The target is a nucleotidyltransferase domain-containing protein from Olsenella sp. YH-ols2217, possibly a single domain of it.

Target sequence: MVLTIDRITQAVHSACRGRPVSAAFLFGSYARGEATAESDVDLRIECTGCYRFSDVLDIQEALERELGLSVDVLSKPKRLMAPEFRAALDRDERLICVTQ

Starting nanobody, numbered sequentially along the chain: QVQLVESGGGLVQAGGSLRLSCAASGIDVDLLRSAWYRQDPGKQRALVARIGFDDYARYDDSVKGRFTISRDNAKNTVHLQMNSLKPEDTAVYYCNARDSVYSKNYWGQGTQVTVSS

Folding the sequences together gives this model.
Amino acid sequence: MVLTIDRITQAVHSACRGRPVSAAFLFGSYARGEATAESDVDLRIECTGCYRFSDVLDIQEALERELGLSVDVLSKPKRLMAPEFRAALDRDERLICVTQ
Amino acid sequence: QVQLVESGGGLVQAGGSLRLSCAASGIDVDLLRSAWYRQDPGKQRALVARIGFDDYARYDDSVKGRFTISRDNAKNTVHLQMNSLKPEDTAVYYCNARDSVYSKNYWGQGTQVTVSS
């Protein structure tokens, strides 16, 4: 099953509520419009200062439960990423959620 | 080119342990999802264990508590520590790595694990 961006956005907004997340970005095949029934949902989150690793795990598990697909959540700051990976993210990622 | 090479399979008695290794070349494993799958004759490959970008590990219920997946970024390897092995764990085990940026999957050739009674 290939999910719509709207469906993913709704689930991400719900999963991030009340957690120290400032923004969420979709990347990978979903962001490029190339998703298939076998595709995982790839998400990058930007976190506020009180973030804990358990927040990443909880978000990932909640999304997988709600969407019925594998979800990979990346929380590593871009400055710590390999240059080629950063460049690919900058090219492809789509902002799907901002907390106010 | 990307290659994944599994090692560490073999014959072991029930209750024993094996450590499978997956050596990657041509791809950096620290920004990939990596996984171990098993294949029984006549069946599709089934997920055994998965390790994500932030070292979060997930396991099939049948192996939870007995198997541990880990990543060694310095050696560019992924491991599956298999403890308390049972005859039903007998299968060909495959290493998988997924490039989330380009949505490509890479597979090793498989390694046989055989657990005798």

All structures and outcomes here were computed rather than measured, so every statement about binding is a prediction.

The first variant changed Arg33→Lys in the nanobody's CDR1, and the modelled interaction got stronger. The starting design had no reliable placement on the target, whereas Lys33 formed salt bridges with the target's Asp40, Asp42 and Asp72. A positive charge suits such an acidic cluster, although arginine is also positive and the contacts do not explain the difference. This became the best design so far.

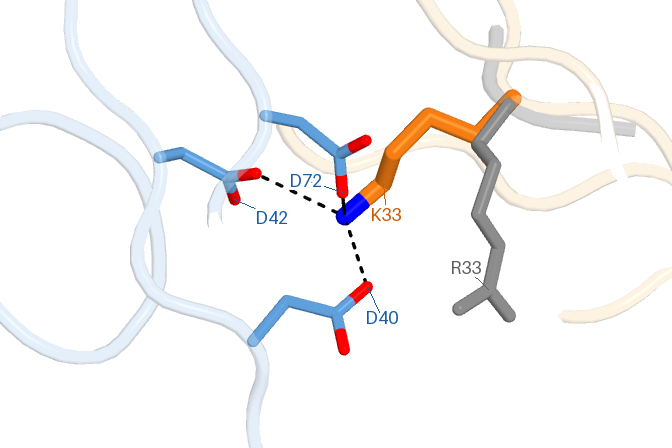
Arg33→Lys beside the target's Asp40, Asp42 and Asp72, with the old side chain gray, the new one orange and target residues blue. The close-ups each come from a single predicted structure, whose polar contacts are dashed; a bond that most other predictions lack is treated as absent in the text.

Arg58→Asp in CDR2, together with Ser100→Thr, Tyr102→Arg and Ser103→Thr in CDR3, underperformed in silico. Arg58 had formed salt bridges with the target's Glu64 and Asp72, but aspartate, which shares their charge, found no lasting partner. Thr100 lacked serine's hydrogen bond to the target's Asp42, while Arg102 only grazed the surface and Thr103 still bonded to the target's Arg32. The charge reversal was a plausible cause, though it was not isolated.

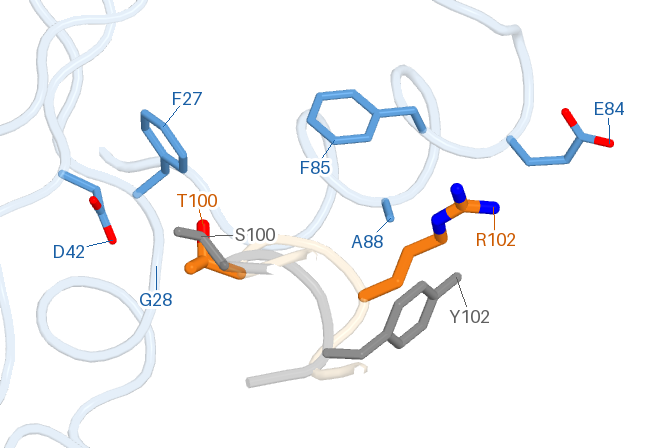
Ser100→Thr and Tyr102→Arg near the target's Phe27, Asp42, Glu84, Phe85 and Ala88.

With Phe53→Lys alone, in CDR2, the modelled interaction became far weaker. The phenyl ring had rested against the target's Phe27, Asp72, Val73 and Leu74, and without it the nanobody could not be placed reliably. This largely nonpolar patch was probably a costly place to bury a charge.

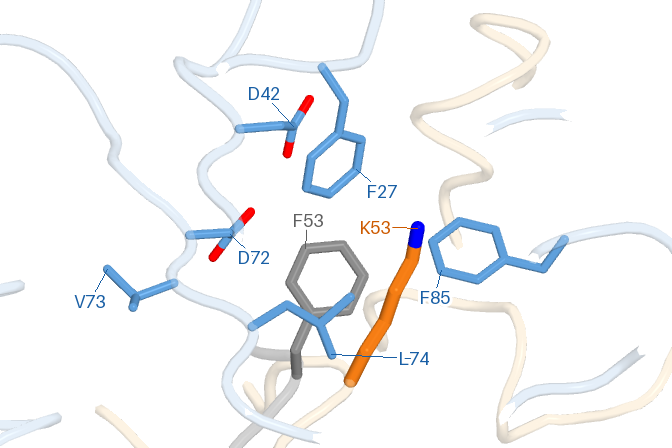
Phe53→Lys with the target's Phe27, Asp72, Val73 and Leu74.

The combination of Leu31→Phe in CDR1, Asp54→Met in CDR2 and Ser103→Trp was computed to be unfavorable. Phe31 reached beyond the target's Phe85 to Met81 and Ala82, Met54 lay against the target's Phe53 and Val56, and Trp103 against its Gly28 and Arg32. However, the hydrogen bonds from position 54 to the target's Ser75 and from position 103 to its Arg32 disappeared, as did those of the binder's Ser100. The added nonpolar contact apparently did not repay these losses.

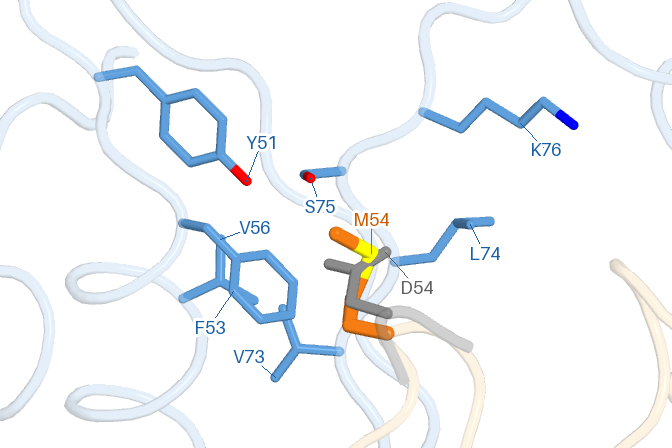
Asp54→Met near the target's Phe53, Val56, Ser75 and Lys76.

Phe53→Glu underperformed by a wide margin in silico, leaving no dependable binding geometry. Glutamate removed the ring and would have brought a negative charge close to the target's Asp72. Since both charges had now fared badly, the loss of the aromatic surface was the likely common cause.

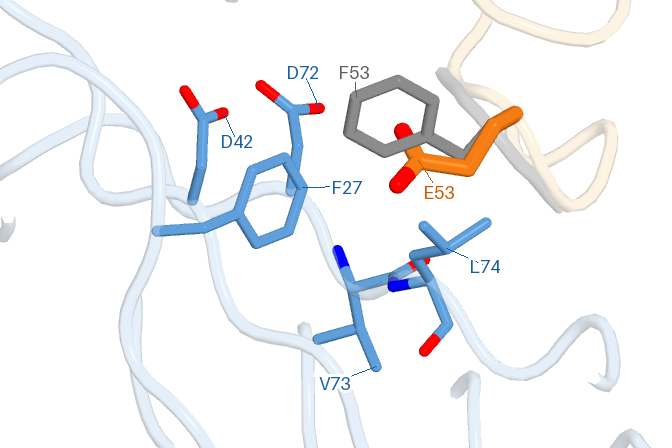
Phe53→Glu, laid onto the earlier design's pose, with the target's Phe27, Asp72, Val73 and Leu74.

When Phe53→Leu, Arg58→Pro and Tyr102→Leu were made together, the modelled interaction weakened sharply. No convincing complex emerged. Leucine kept position 53 nonpolar but lacked the flat ring, and proline could not form the salt bridges of Arg58 and may have strained the backbone. This variant therefore could not show whether leucine alone would serve.

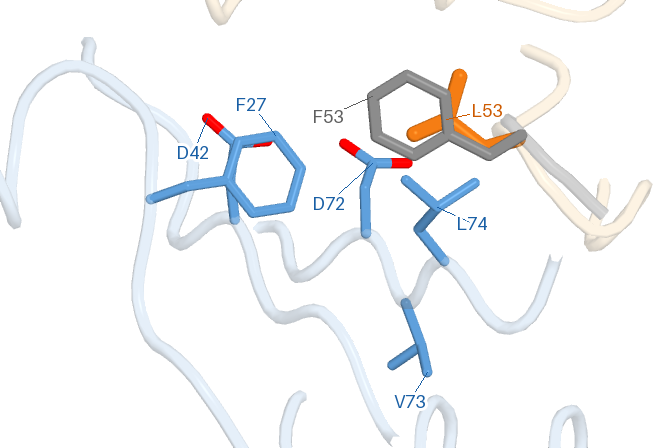
Phe53→Leu near the target's Phe27, Asp72, Val73 and Leu74.

Leu31→Thr left the modelled interaction essentially unchanged. Threonine touched the target's Phe85 just as leucine had, suggesting that this contact did not require a large hydrophobic side chain. The change was not kept, and the best design so far still carried only Arg33→Lys.

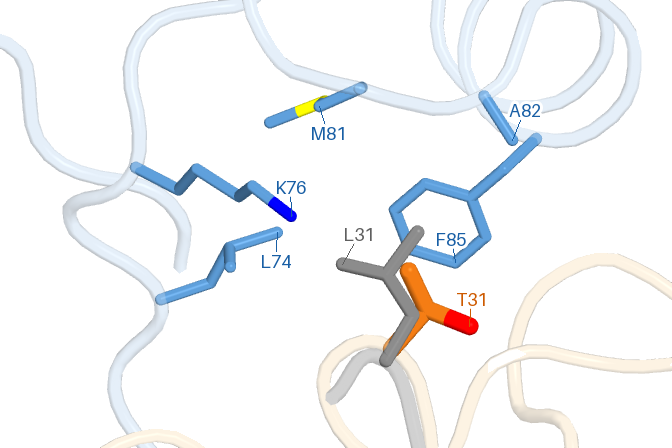
Leu31→Thr near the target's Met81, Ala82 and Phe85.

A variant with Leu31→Gln, Asp54→Ala and Arg58→Tyr underperformed in silico. Its position on the target was uncertain, so new contacts could not be read. Alanine had no side-chain group to hydrogen-bond with the target's Ser75, and tyrosine had no charge to pair with its Glu64 and Asp72. Either loss could have mattered, as could the glutamine.

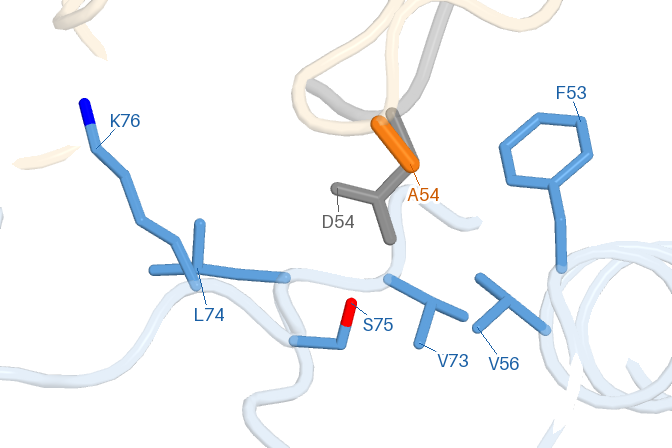
Asp54→Ala near the target's Val56, Ser75 and Lys76.

Asp54→Glu with Asp55→Gly, both in CDR2, strengthened the modelled interaction. Glu54 retained the contact with the target's Val56 and the hydrogen bonds to the side chain and backbone of its Ser75. It also lay against that serine and reached the backbone of the target's Lys76. Position 55 had no persistent contact before or after, though glycine may have let the loop adjust. The longer reach of glutamate was a reasonable explanation, but the changes were not separated. Both were carried forward.

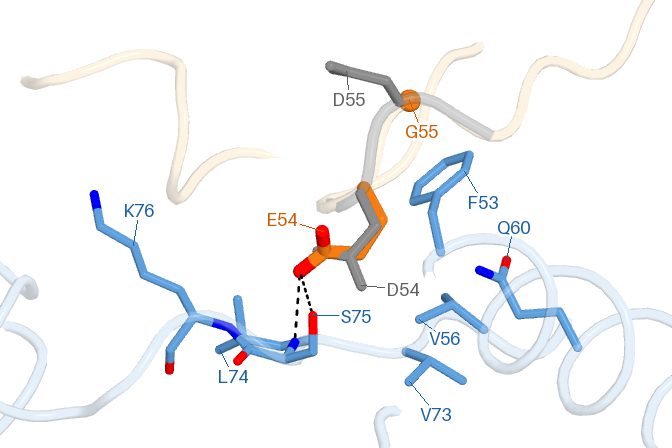
Asp54→Glu and Asp55→Gly near the target's Val56, Ser75 and Lys76.

Arg58→Lys with Ser100→Ala was computed to be strongly unfavorable. Lys58 kept the salt bridge to the target's Glu64 but lost arginine's links to Asp72 and the Val71 backbone. Ala100 kept a backbone hydrogen bond to the target's Arg32 but, lacking a hydroxyl, lost the one to Asp42. Other contacts shifted, and the binder's Leu31 and Val101 came away from the target's Met81 and Phe27, respectively. These losses may have added up in this setting.

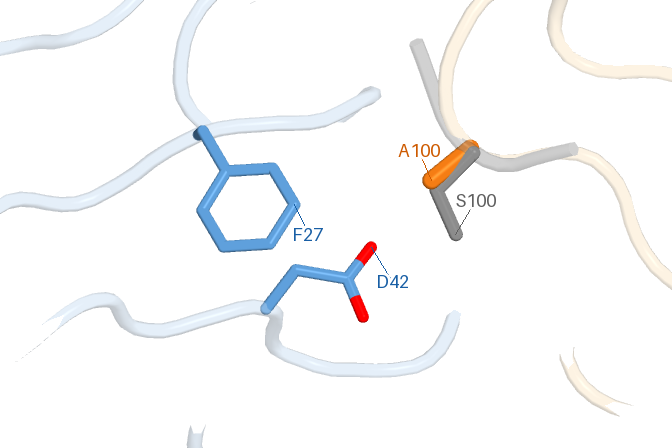
Ser100→Ala beside the target's Phe27 and Asp42.

Combining Lys33→Arg with Arg58→Lys and Ser100→Ala also gave a much weaker modelled interaction. Arg33 bridged the same target aspartates as lysine had, so arginine could evidently fit there. Lys58 again paired only with the target's Glu64, and Ala100 merely rested against its Asp42, without the backbone bond to Arg32. Arginine at position 33 did not rescue the other two changes.

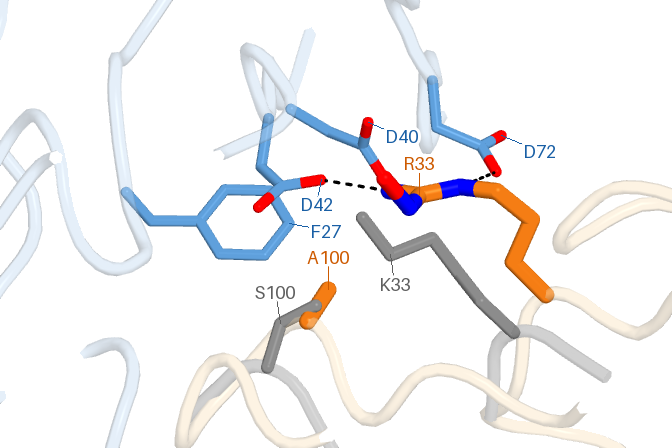
Lys33→Arg and Ser100→Ala with the target's Phe27, Asp40, Asp42 and Asp72.

Ser100→Ala with Tyr102→Phe underperformed in silico. Each change removed a hydroxyl, and with them went the hydrogen bonds to the target's Asp42 and to the backbone of its Glu84. Phe102 lay against the target's Glu84, Phe85 and Ala88, but the binder's Glu54 lost its bond to the target's Lys76, and the binder's Tyr56 left the target's Leu57. The cost may thus have been spread across the interface.

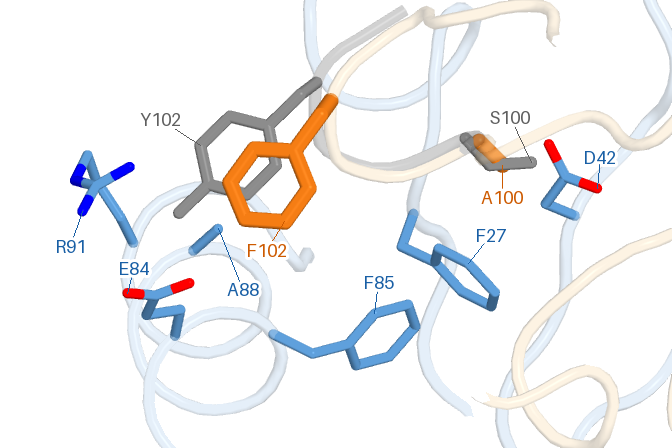
Ser100→Ala and Tyr102→Phe near the target's Asp42, Glu84, Phe85 and Ala88.

The modelled interaction got weaker with Tyr56→Gly in CDR2 and Ser103→Gly. Tyr56 had covered Leu57, Gln60 and Glu61 on a target helix, which glycine hardly reached. Gly103 likewise gave up the hydrogen bond to the target's Arg32. Both side chains had probably been useful, and glycine may also have loosened the loops.

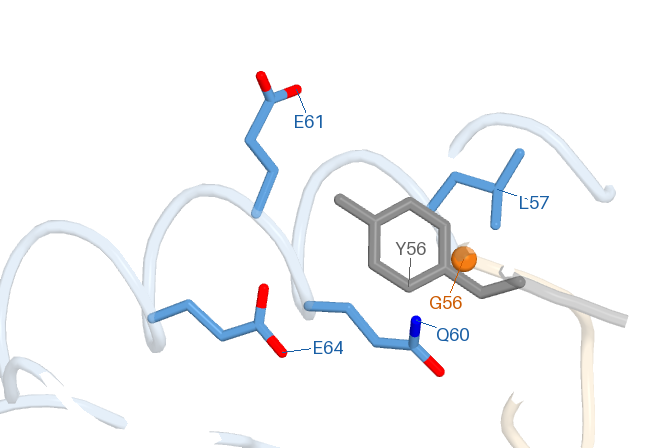
Tyr56→Gly facing the target's Leu57, Gln60 and Glu61.

Three adjacent CDR3 changes, Arg98→Tyr, Asp99→Asn and Ser100→Ala, together outperformed the best design so far in silico. Position 98 made no lasting target contact in either form, position 99 only brushed the target's Phe85, and Ala100 kept just the backbone bond to its Arg32. The binder's Glu54 gained contact with the target's Phe53 but lost its bond to Lys76. These contacts did not explain the gain, which may have come from a change in loop shape. All three changes were retained, and the Ser100 hydroxyl had proved dispensable in this setting.

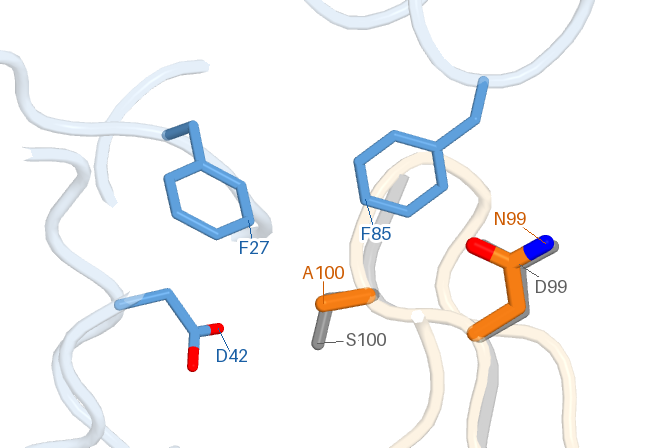
Asp99→Asn and Ser100→Ala near the target's Phe27, Asp42 and Phe85.

Lys33→Gln, Gly52→Pro, Phe53→Met and Arg58→Asn were jointly computed to be highly unfavorable. The nanobody no longer settled into a credible position. The variant had removed positive charges facing the target's acidic residues, replaced the ring at position 53 and stiffened CDR2 beside the target's Asp72. No single change could be blamed.

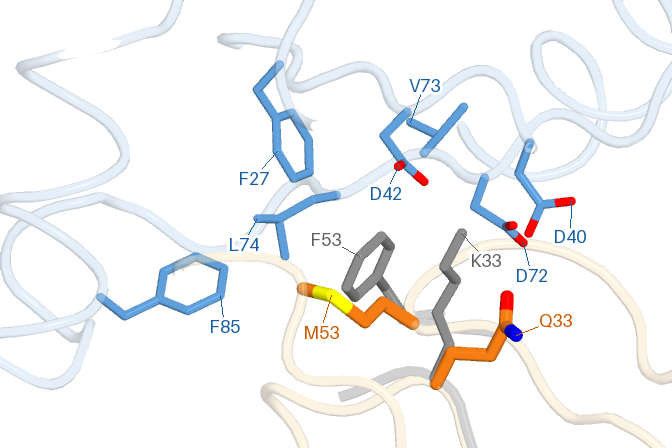
Phe53→Met and Lys33→Gln, laid onto the earlier design's pose, with the target's Phe27, Asp40, Asp42, Asp72 and Leu74.

With Leu32→Val in CDR1, Lys33→Arg, Arg58→Lys and Tyr102→Phe, the modelled interaction got stronger. Val32, like leucine, made no sustained target contact. Arg33 kept the salt bridges to the target's aspartates and also lay against Asp40. Lys58 held the target's Glu64 and bonded to Ser70, while losing Asp72 and Val71. Phe102 stayed against the target's Ala88 without the bond to Glu84. Elsewhere, the binder's Phe53 gained a backbone hydrogen bond to the target's Asp72, and the binder's Arg50 lost its bond to Ser70. Three of these changes had appeared in weaker variants, so their value apparently depended on the surrounding sequence. All four were kept.

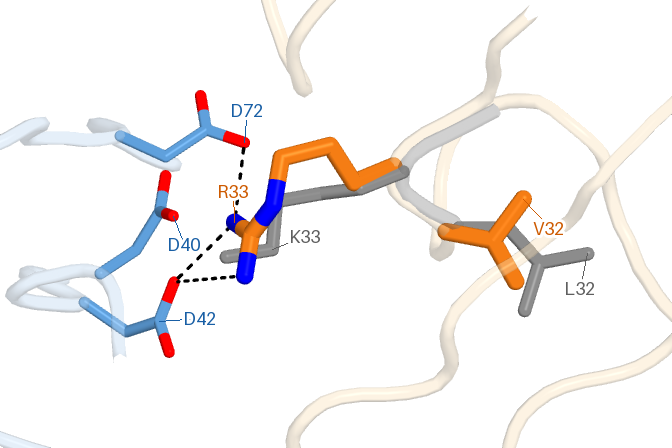
Lys33→Arg and Leu32→Val with the target's Asp40, Asp42 and Asp72.

That variant was the best overall, with a confidently modelled interface and far stronger predicted binding than the starting design.

Final nanobody: QVQLVESGGGLVQAGGSLRLSCAASGIDVDLVRSAWYRQDPGKQRALVARIGFEGYAKYDDSVKGRFTISRDNAKNTVHLQMNSLKPEDTAVYYCNAYNAVFSKNYWGQGTQVTVSS

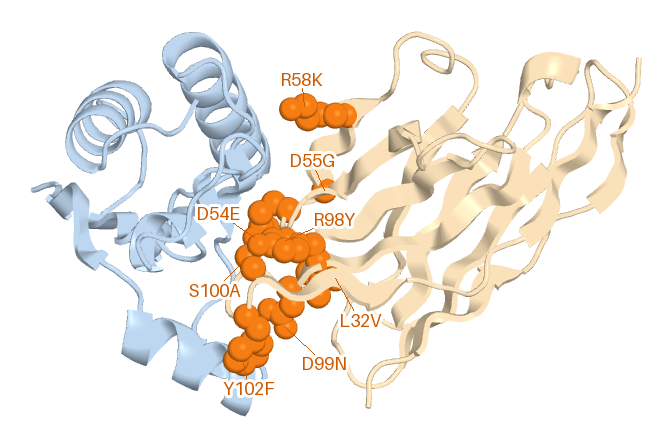
The final complex, with the target pale blue, the binder pale orange and side chains that differ from the start as orange spheres.

The predictions favor a binder that meets this target's acidic residues with positive charge and its nonpolar patches with hydrophobic side chains. The clearest requirement was Phe53 of the binder against the target's Phe27, Val73 and Leu74. Binder position 33 favored lysine or arginine, depending on context, facing Asp40, Asp42 and Asp72, and position 58 favored the same pair facing Glu64. In the final model, the binder's Arg50 also paired with the target's Asp40, and its Asp30 with the target's Lys76.

Around these, the predictions favor glutamate at binder position 54 to hydrogen-bond with the target's Ser75, tyrosine at 56 over its Leu57, and serine at 103 to bond with its Arg32. The binder's Val101, never varied, sat among the target's Phe27, Phe85, Ala88 and Leu89. Binder position 31 accepted leucine or threonine, position 100 serine or alanine, and position 102 tyrosine or phenylalanine, the last two depending on other changes. The predictions argue against a charge at position 53 and, less firmly because the changes came in groups, against removing the positive charges at 33 and 58, stripping positions 56 and 103 to glycine, or trading the hydrogen bonds at 54 and 103 for bulk.